# Minibinder substitutions against a VOC domain-containing protein

## Sequences and binding site

The target is a VOC domain-containing protein, and the sequence shown may be only one domain of it. The binder is a 73-residue minibinder with four strands and a helix that contacts the target.

Target sequence: MKIACTHLWVHDQEVALKFWTEKVGMEVREDVSFPEEMGAFRWLTVGPPGQDDVSIVLMAVPGAPVMDESTREQVLDLTAKGFAGTVFLTTDDCQASYEQLSARGVEFTEPPNQMPYGIDSGFRDPSGNSVRLTQRTI

Starting binder sequence: GYAAVKLPDYAIVIGPMDPDTGIFTLAIWVEEDGEYVTKVSAPVPREEVEKVFRKLKKFKTHEEAVKYLKKYQ

Each effect described here comes from a structure prediction model's scoring of the interface; none has been tested by experiment.

The site on the target is mostly hydrophobic. Strand residues Val32, Trp43 and Met59 and loop residues Phe34, Met38, Phe41, Pro62, Ala64, Pro65 and Val66 supply most of the surface, with Pro35 and Gly39 in the same loops. Glu30 and Glu37 add negative charge.

In the starting design, binder strand 1 lies along the loops: Ala3 contacts target Gly39 and Phe41, Ala4 contacts Pro65, and Val5 contacts Met38. Binder Phe24, on strand 3, sits among target Val32, Phe34, Phe41 and Trp43, while Trp29 on the same strand covers Pro65 and Val66. The binder helix brings Val49, Glu50 and Phe53 to the Phe34–Met38 stretch, and its Arg54 forms a salt bridge with target Glu37. This design is the first incumbent.

## Strand 3 and the helix face

The first mutant combines two substitutions, tryptophan 29 to alanine and valine 49 to glutamate. It underperforms the incumbent in silico, and the incumbent stays. Trp29 covers target Pro65 and Val66, and Val49 rests against target Phe34. The model gives no dependable placement for the mutant, so its new contacts cannot be read. A plausible reason is that alanine gives up most of the tryptophan's hydrophobic surface while glutamate sets a charge near an aromatic ring, but the two effects cannot be separated.

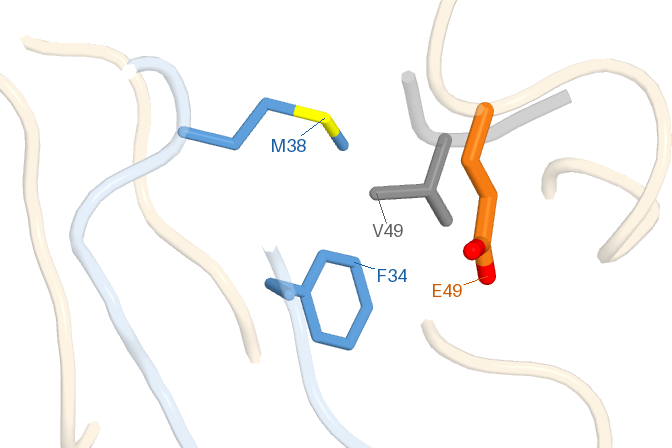
Close-up of valine 49 to glutamate, with the old side chain in gray, the new one in orange and target residues Phe34 and Met38 in blue. Each close-up shows one of several predicted models, with close polar atoms joined by dashes; the text counts only contacts that most of the models share.

Phenylalanine 24 to isoleucine, made alone on strand 3, is predicted to be neutral, so the incumbent keeps its phenylalanine. The aromatic ring touches target Val32, Phe34, Phe41 and Trp43; isoleucine holds only the Phe34 contact. Binder Met17 picks up a contact with Val32, which may offset part of that loss. The contacts alone would suggest a larger penalty than the model gives.

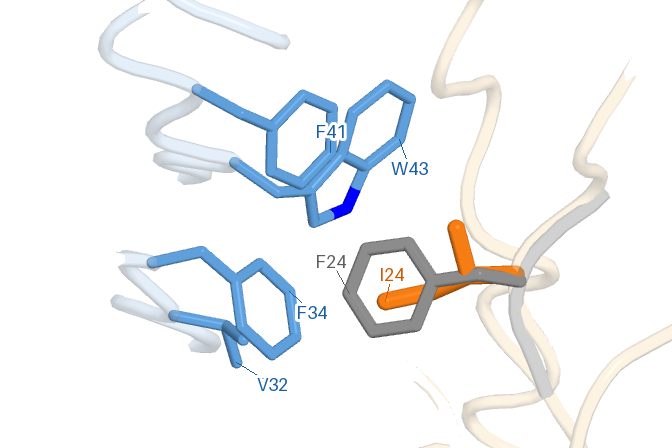
Close-up of phenylalanine 24 to isoleucine, with target residues Val32, Phe34, Phe41 and Trp43.

The next mutant carries alanine 11 to glycine, valine 49 to tyrosine and glutamate 50 to tryptophan. It is predicted to bind much worse, and none of the three is kept. Ala11, on strand 2, only grazes target Pro65. The helix pair matters more in the incumbent, with Val49 against Phe34 and Glu50 alongside Phe34, Pro35 and Met38. The mutant's pose is too uncertain to show where the new rings go. Two large aromatic side chains in place of smaller ones may crowd this face of the helix, though the glycine could also contribute.

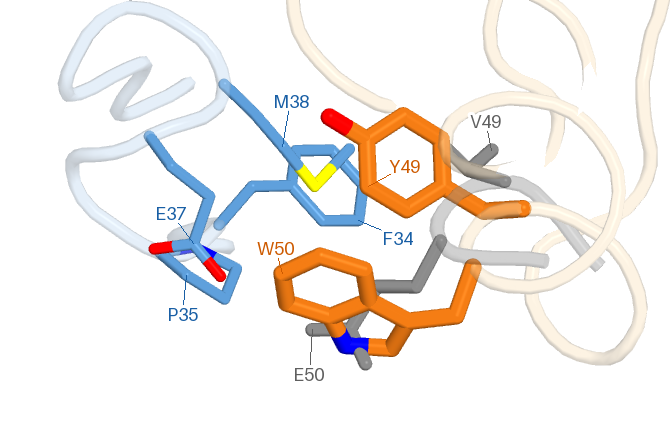
Close-up of glutamate 50 to tryptophan and valine 49 to tyrosine, laid onto the earlier design's pose, with target residues Phe34, Pro35, Glu37 and Met38.

## Strand 1 against the target loops

Alanine 4 to leucine is a single substitution on strand 1, and it is predicted to be deleterious; alanine stays in the incumbent. Ala4 makes a small contact with target Pro65. No reliable pose is available for the leucine version. Since leucine is hydrophobic too, its greater bulk is the likelier problem, which suggests limited room beside Pro65.

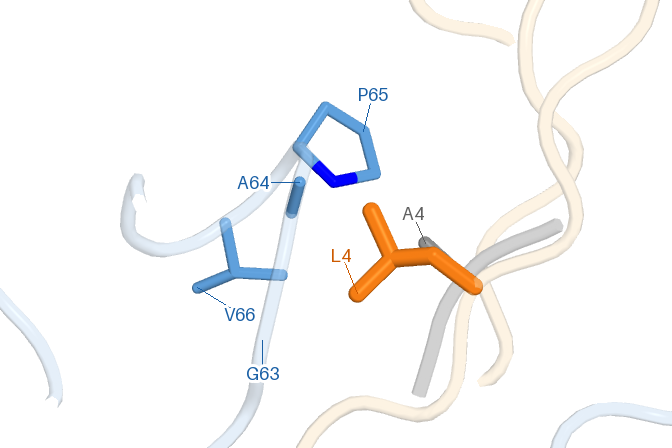
Close-up of alanine 4 to leucine, with target residues Gly63, Ala64, Pro65 and Val66.

Tyrosine 2 to glutamate, valine 49 to alanine and lysine 57 to arginine come together in the following mutant, which underperforms in silico and leaves the incumbent unchanged. Here the modelled contacts can be compared. Glu2 still reaches target Val66, and Ala49 still touches Phe34. Arg57 improves on the glancing contact of Lys57, as its side chain hydrogen-bonds to the backbone of target Glu37. Elsewhere, binder Ile14 loses its contact with Met38. The gain at Glu37 evidently does not make up for the rest. One possible reason is that a charged glutamate suits hydrophobic Val66 less well than tyrosine does, but the mutant does not isolate that effect.

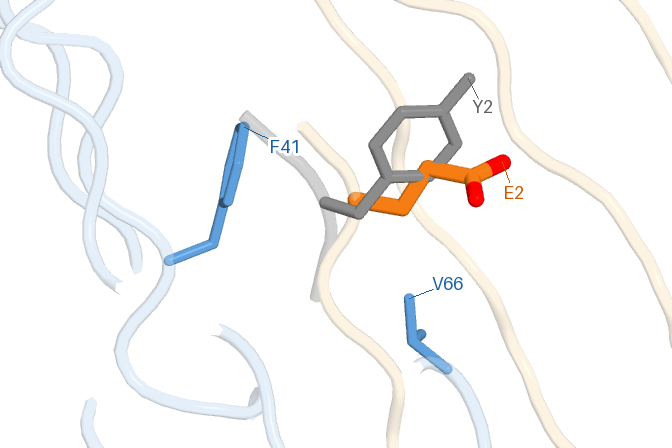
Close-up of tyrosine 2 to glutamate, with target residues Phe41 and Val66.

Another mutant places methionine at both alanine 3 and alanine 4 and changes glycine 15 to valine. The model predicts a strongly deleterious effect, and the incumbent remains in place. Ala3 sits against target Gly39 and Phe41, Ala4 against Pro65, and Gly15 on strand 2 lies at the edge of Phe41. All three residues are small and all three replacements are larger. With no trustworthy pose, the contacts cannot show which one does the damage, but added bulk is a reasonable shared explanation.

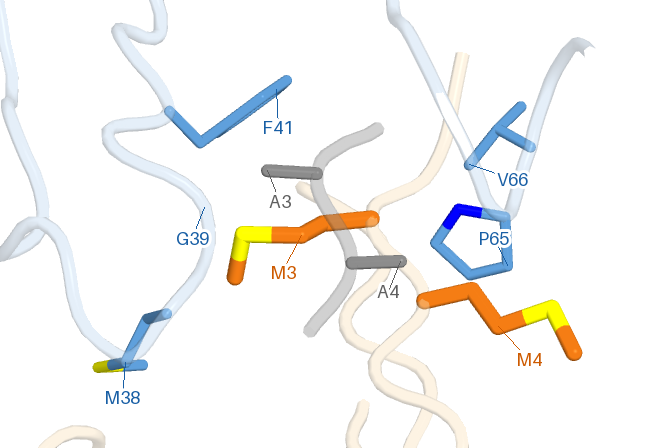
Close-up of alanine 3 to methionine and alanine 4 to methionine, with target residues Met38, Gly39, Phe41, Pro65 and Val66.

Glycine 1 to arginine, alanine 4 to methionine and glutamate 50 to leucine form a further triple mutant. It is predicted to bind far worse than the incumbent, which is retained. Gly1 lightly touches target Phe41, Trp43 and Met59, Ala4 meets Pro65, and Glu50 lies along Phe34, Pro35 and Met38. The new arrangement is not resolved with confidence. Methionine again adds bulk beside Pro65, which may be part of the cause; the shares of arginine 1 and leucine 50 remain unknown.

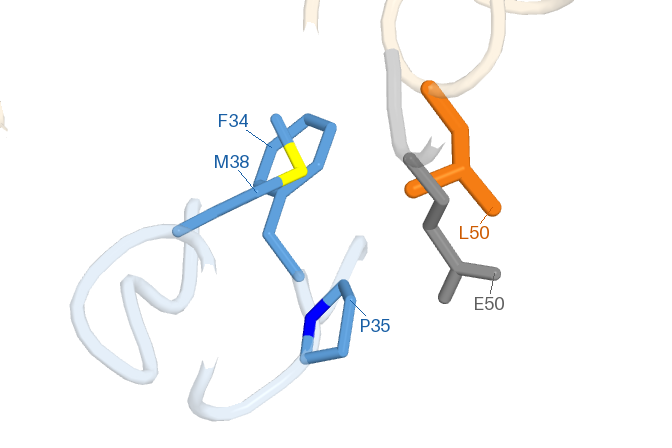
Close-up of glutamate 50 to leucine, with target residues Phe34, Pro35 and Met38.

## From the Phe41 pocket to the edge of strand 1

Alanine 3 to glutamate, phenylalanine 24 to tryptophan and glutamate 50 to arginine are tried as a set. The mutant is predicted to be deleterious and is not carried forward. In the incumbent, Ala3 and Phe24 both contact target Phe41, while Glu50 runs beside Phe34, Pro35 and Met38. The modelled pose is again too unsure to read. Tryptophan is larger than phenylalanine and may not fit the same pocket, but two changes of charge accompany it, so no single cause can be assigned.

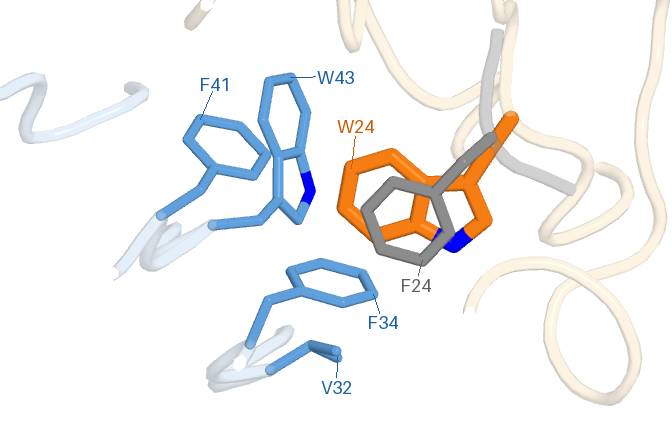
Close-up of phenylalanine 24 to tryptophan, with target residues Val32, Phe34, Phe41 and Trp43.

Valine 5 to proline and phenylalanine 53 to isoleucine both alter residues that touch target Met38, one from strand 1 and one from the helix. Together they underperform the incumbent in silico, and the original pair stays. The mutant's contacts cannot be read with confidence. Proline is a poor fit for most β-strands, so disruption of strand 1 is a plausible contributor; the loss of the aromatic ring at position 53 may be another.

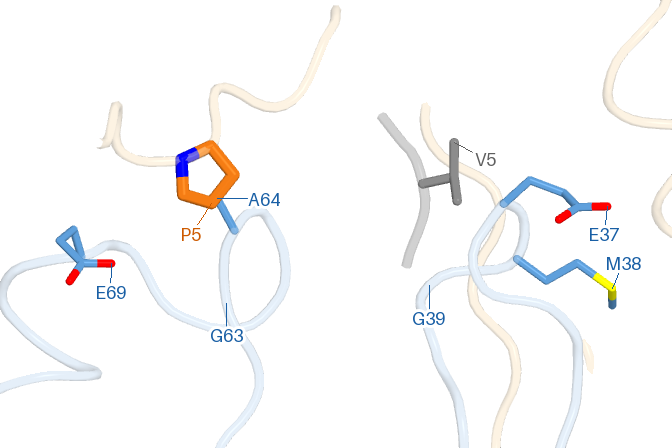
Close-up of valine 5 to proline, laid onto the earlier design's pose, with target residues Glu37, Met38, Gly39, Gly63, Ala64 and Glu69.

Alanine 3 to asparagine, made alone, is predicted to be beneficial and becomes part of the new incumbent. Ala3 offers only packing against target Gly39 and Phe41. The asparagine side chain hydrogen-bonds to the backbone of Gly39 and keeps the contact with Phe41. The likely reason is that a modest polar side chain adds a hydrogen bond without giving up the neighboring aromatic residue.

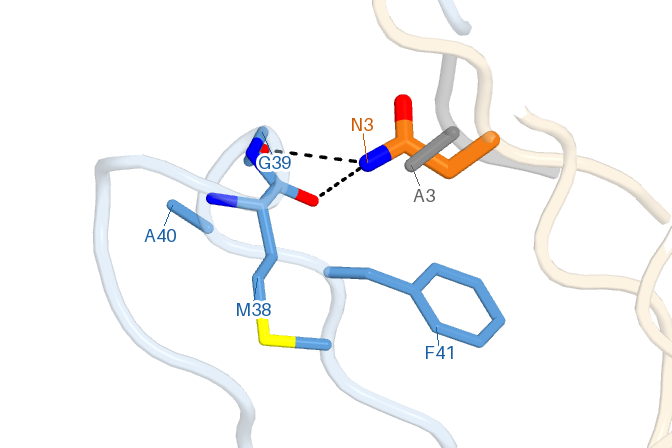
Close-up of alanine 3 to asparagine, with target residues Met38, Gly39, Ala40 and Phe41.

## The helix start, strand 2 and the binder's first residue

Threonine 25 to serine and arginine 46 to lysine are predicted to be neutral as a pair, so the incumbent does not change. Residue 25 has no steady contact with the target in either version. At the helix start, Arg46 packs against target Val32, whereas Lys46 only brushes Phe34. Both side chains are long and positively charged, which may explain why the shift costs so little.

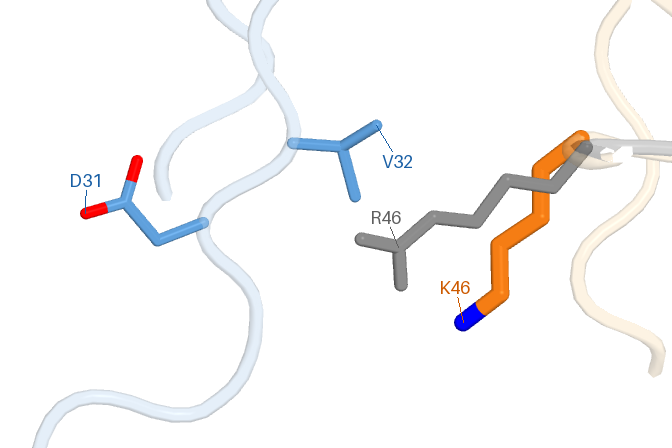
Close-up of arginine 46 to lysine, with target residues Asp31 and Val32.

Methionine 17 to tyrosine, a single substitution on strand 2, also scores as neutral, and methionine is kept for now. Both side chains contact target Glu30 and Trp43, and binder Pro19 gains a contact with Glu30 in the mutant. Tyrosine can meet Trp43 with its ring, much as methionine does with its flexible hydrophobic chain, so similar contacts plausibly give a similar result.

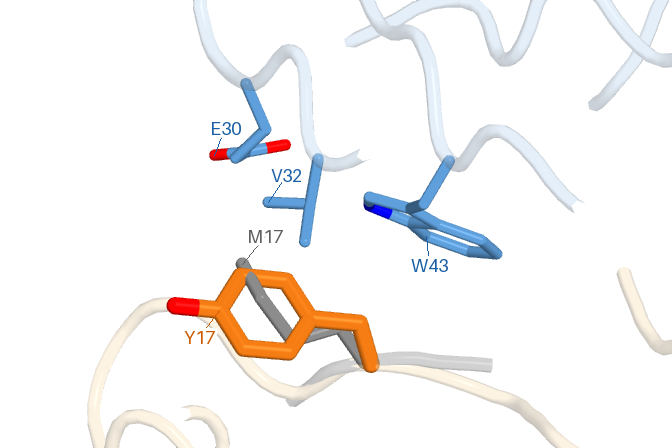
Close-up of methionine 17 to tyrosine, with target residues Glu30, Val32 and Trp43.

Glycine 1 to leucine, glycine 15 to tryptophan and tryptophan 29 to leucine are combined next, and the mutant is predicted to be severely deleterious. The incumbent holds. In it, Gly1 grazes target Met59, Gly15 grazes Phe41, and Trp29 covers Val66. The replacements have no dependable placement. Tryptophan is a very large change from glycine at position 15, and leucine offers less surface than tryptophan at position 29; either could contribute.

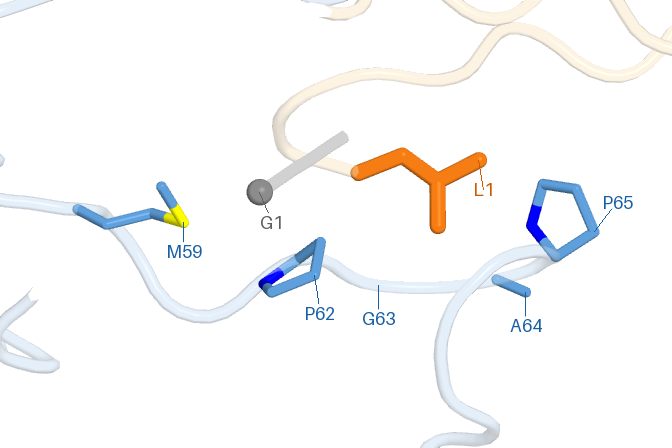
Close-up of glycine 1 to leucine, laid onto the earlier design's pose, with target residues Met59, Pro62, Gly63, Ala64 and Pro65.

## Strand changes and the far end of the helix

Lysine 6 to glutamate, methionine 17 to tyrosine and isoleucine 23 to serine together outperform the incumbent in silico, and all three join the design. Lys6 only skims target Pro65, while Glu6 packs against it. Tyr17 reaches Glu30 and Trp43, the same residues as Met17. Residue 23 has no steady target contact before or after. Tyrosine 17 is neutral when tested alone, which points toward the other two substitutions or a joint effect. The firmer contact at position 6 is one possible source of the gain, but it is not isolated.

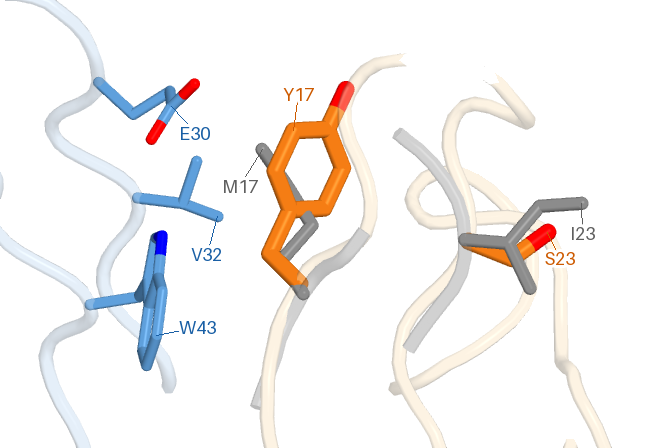
Close-up of methionine 17 to tyrosine and isoleucine 23 to serine, with target residues Glu30, Val32 and Trp43.

Tyrosine 10 to phenylalanine and arginine 46 to lysine produce a neutral prediction, and neither is adopted. Residue 10 lies in a loop without a steady target contact in either version. Lys46 keeps the contact that Arg46 makes with target Val32. The retained positive charge and similar length again offer a simple explanation.

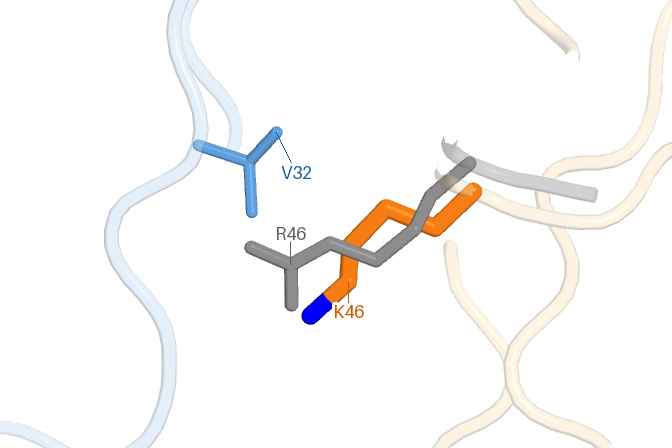
Close-up of arginine 46 to lysine, with target residue Val32.

Glutamate 50 to tyrosine, tested alone on the helix, is predicted to bind worse, so glutamate remains. Tyr50 keeps contact with target Pro35 and Met38 and gains both packing and a hydrogen bond at Glu37, but it loses Phe34. At the same time, the salt bridge between binder Arg54 and target Glu37 disappears, as does the contact between binder Tyr2 and Val66. Losing the charge pairing at Glu37 probably outweighs the new hydrogen bond there.

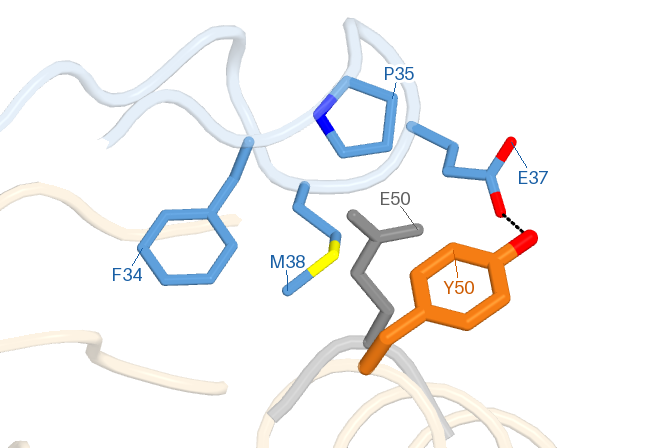
Close-up of glutamate 50 to tyrosine, with target residues Phe34, Pro35, Glu37 and Met38.

Glutamate 31 to lysine and phenylalanine 53 to tryptophan are predicted to be beneficial together, and both enter the incumbent. Residue 31, on strand 3, has no steady target contact in either form. On the helix, Trp53 contacts target Glu37 and Met38, just as Phe53 does. The larger aromatic surface may strengthen packing on Met38, but the contact pattern does not show a clear cause, and lysine 31 may also contribute.

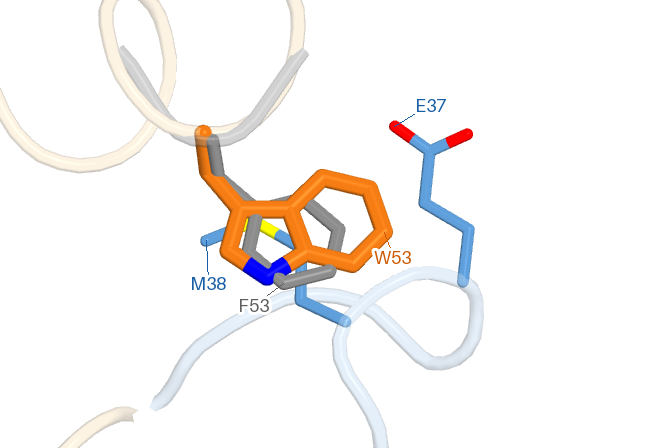
Close-up of phenylalanine 53 to tryptophan, with target residues Glu37 and Met38.

## The final complex

The last incumbent is the overall best design, and it is predicted to bind far better than the starting one. It differs by asparagine 3, glutamate 6, tyrosine 17, serine 23, lysine 31 and tryptophan 53. The model is confident in its interface, which retains Phe24 in the aromatic pocket and the salt bridge between binder Arg54 and target Glu37.

Final binder sequence: GYNAVELPDYAIVIGPYDPDTGSFTLAIWVKEDGEYVTKVSAPVPREEVEKVWRKLKKFKTHEEAVKYLKKYQ

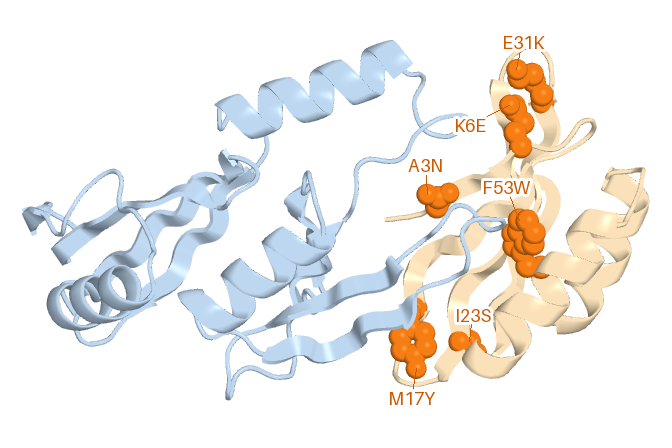
The whole final complex, with the target in pale blue, the binder in pale orange and the side chains that differ from the start as orange spheres.

## What this target wants from a binder

Along strand 1, the predictions favor small or modest side chains. Asparagine at position 3 has the clearest support, since it is beneficial alone and adds a hydrogen bond to the backbone of target Gly39. Alanine suits position 4 beside Pro65: leucine is deleterious there by itself, and both mutants with methionine do poorly. Glutamate at position 6 appears only in a favorable combination, so it is promising but unproven.

For the hydrophobic heart of the site, the predictions favor an aromatic or aliphatic side chain at position 24, where phenylalanine and isoleucine score alike. Position 17 accepts methionine or tyrosine against Glu30 and Trp43. Tryptophan is the safer choice at position 29, because both mutants that replace it are worse, although each also carries other changes.

On the helix, glutamate at position 50 is favored over tyrosine in a direct test, and every combination that replaces it also loses ground. Valine at position 49 has weaker support of the same kind. Arg54 is worth preserving for its pairing with Glu37, position 46 tolerates arginine or lysine, and an aromatic side chain looks suitable at position 53, with tryptophan present in the best design.

The predictions advise against bulk at position 4 and against replacing Glu50. They also urge caution with larger residues at glycines 1 and 15 and with proline at position 5, though those warnings rest on combined substitutions.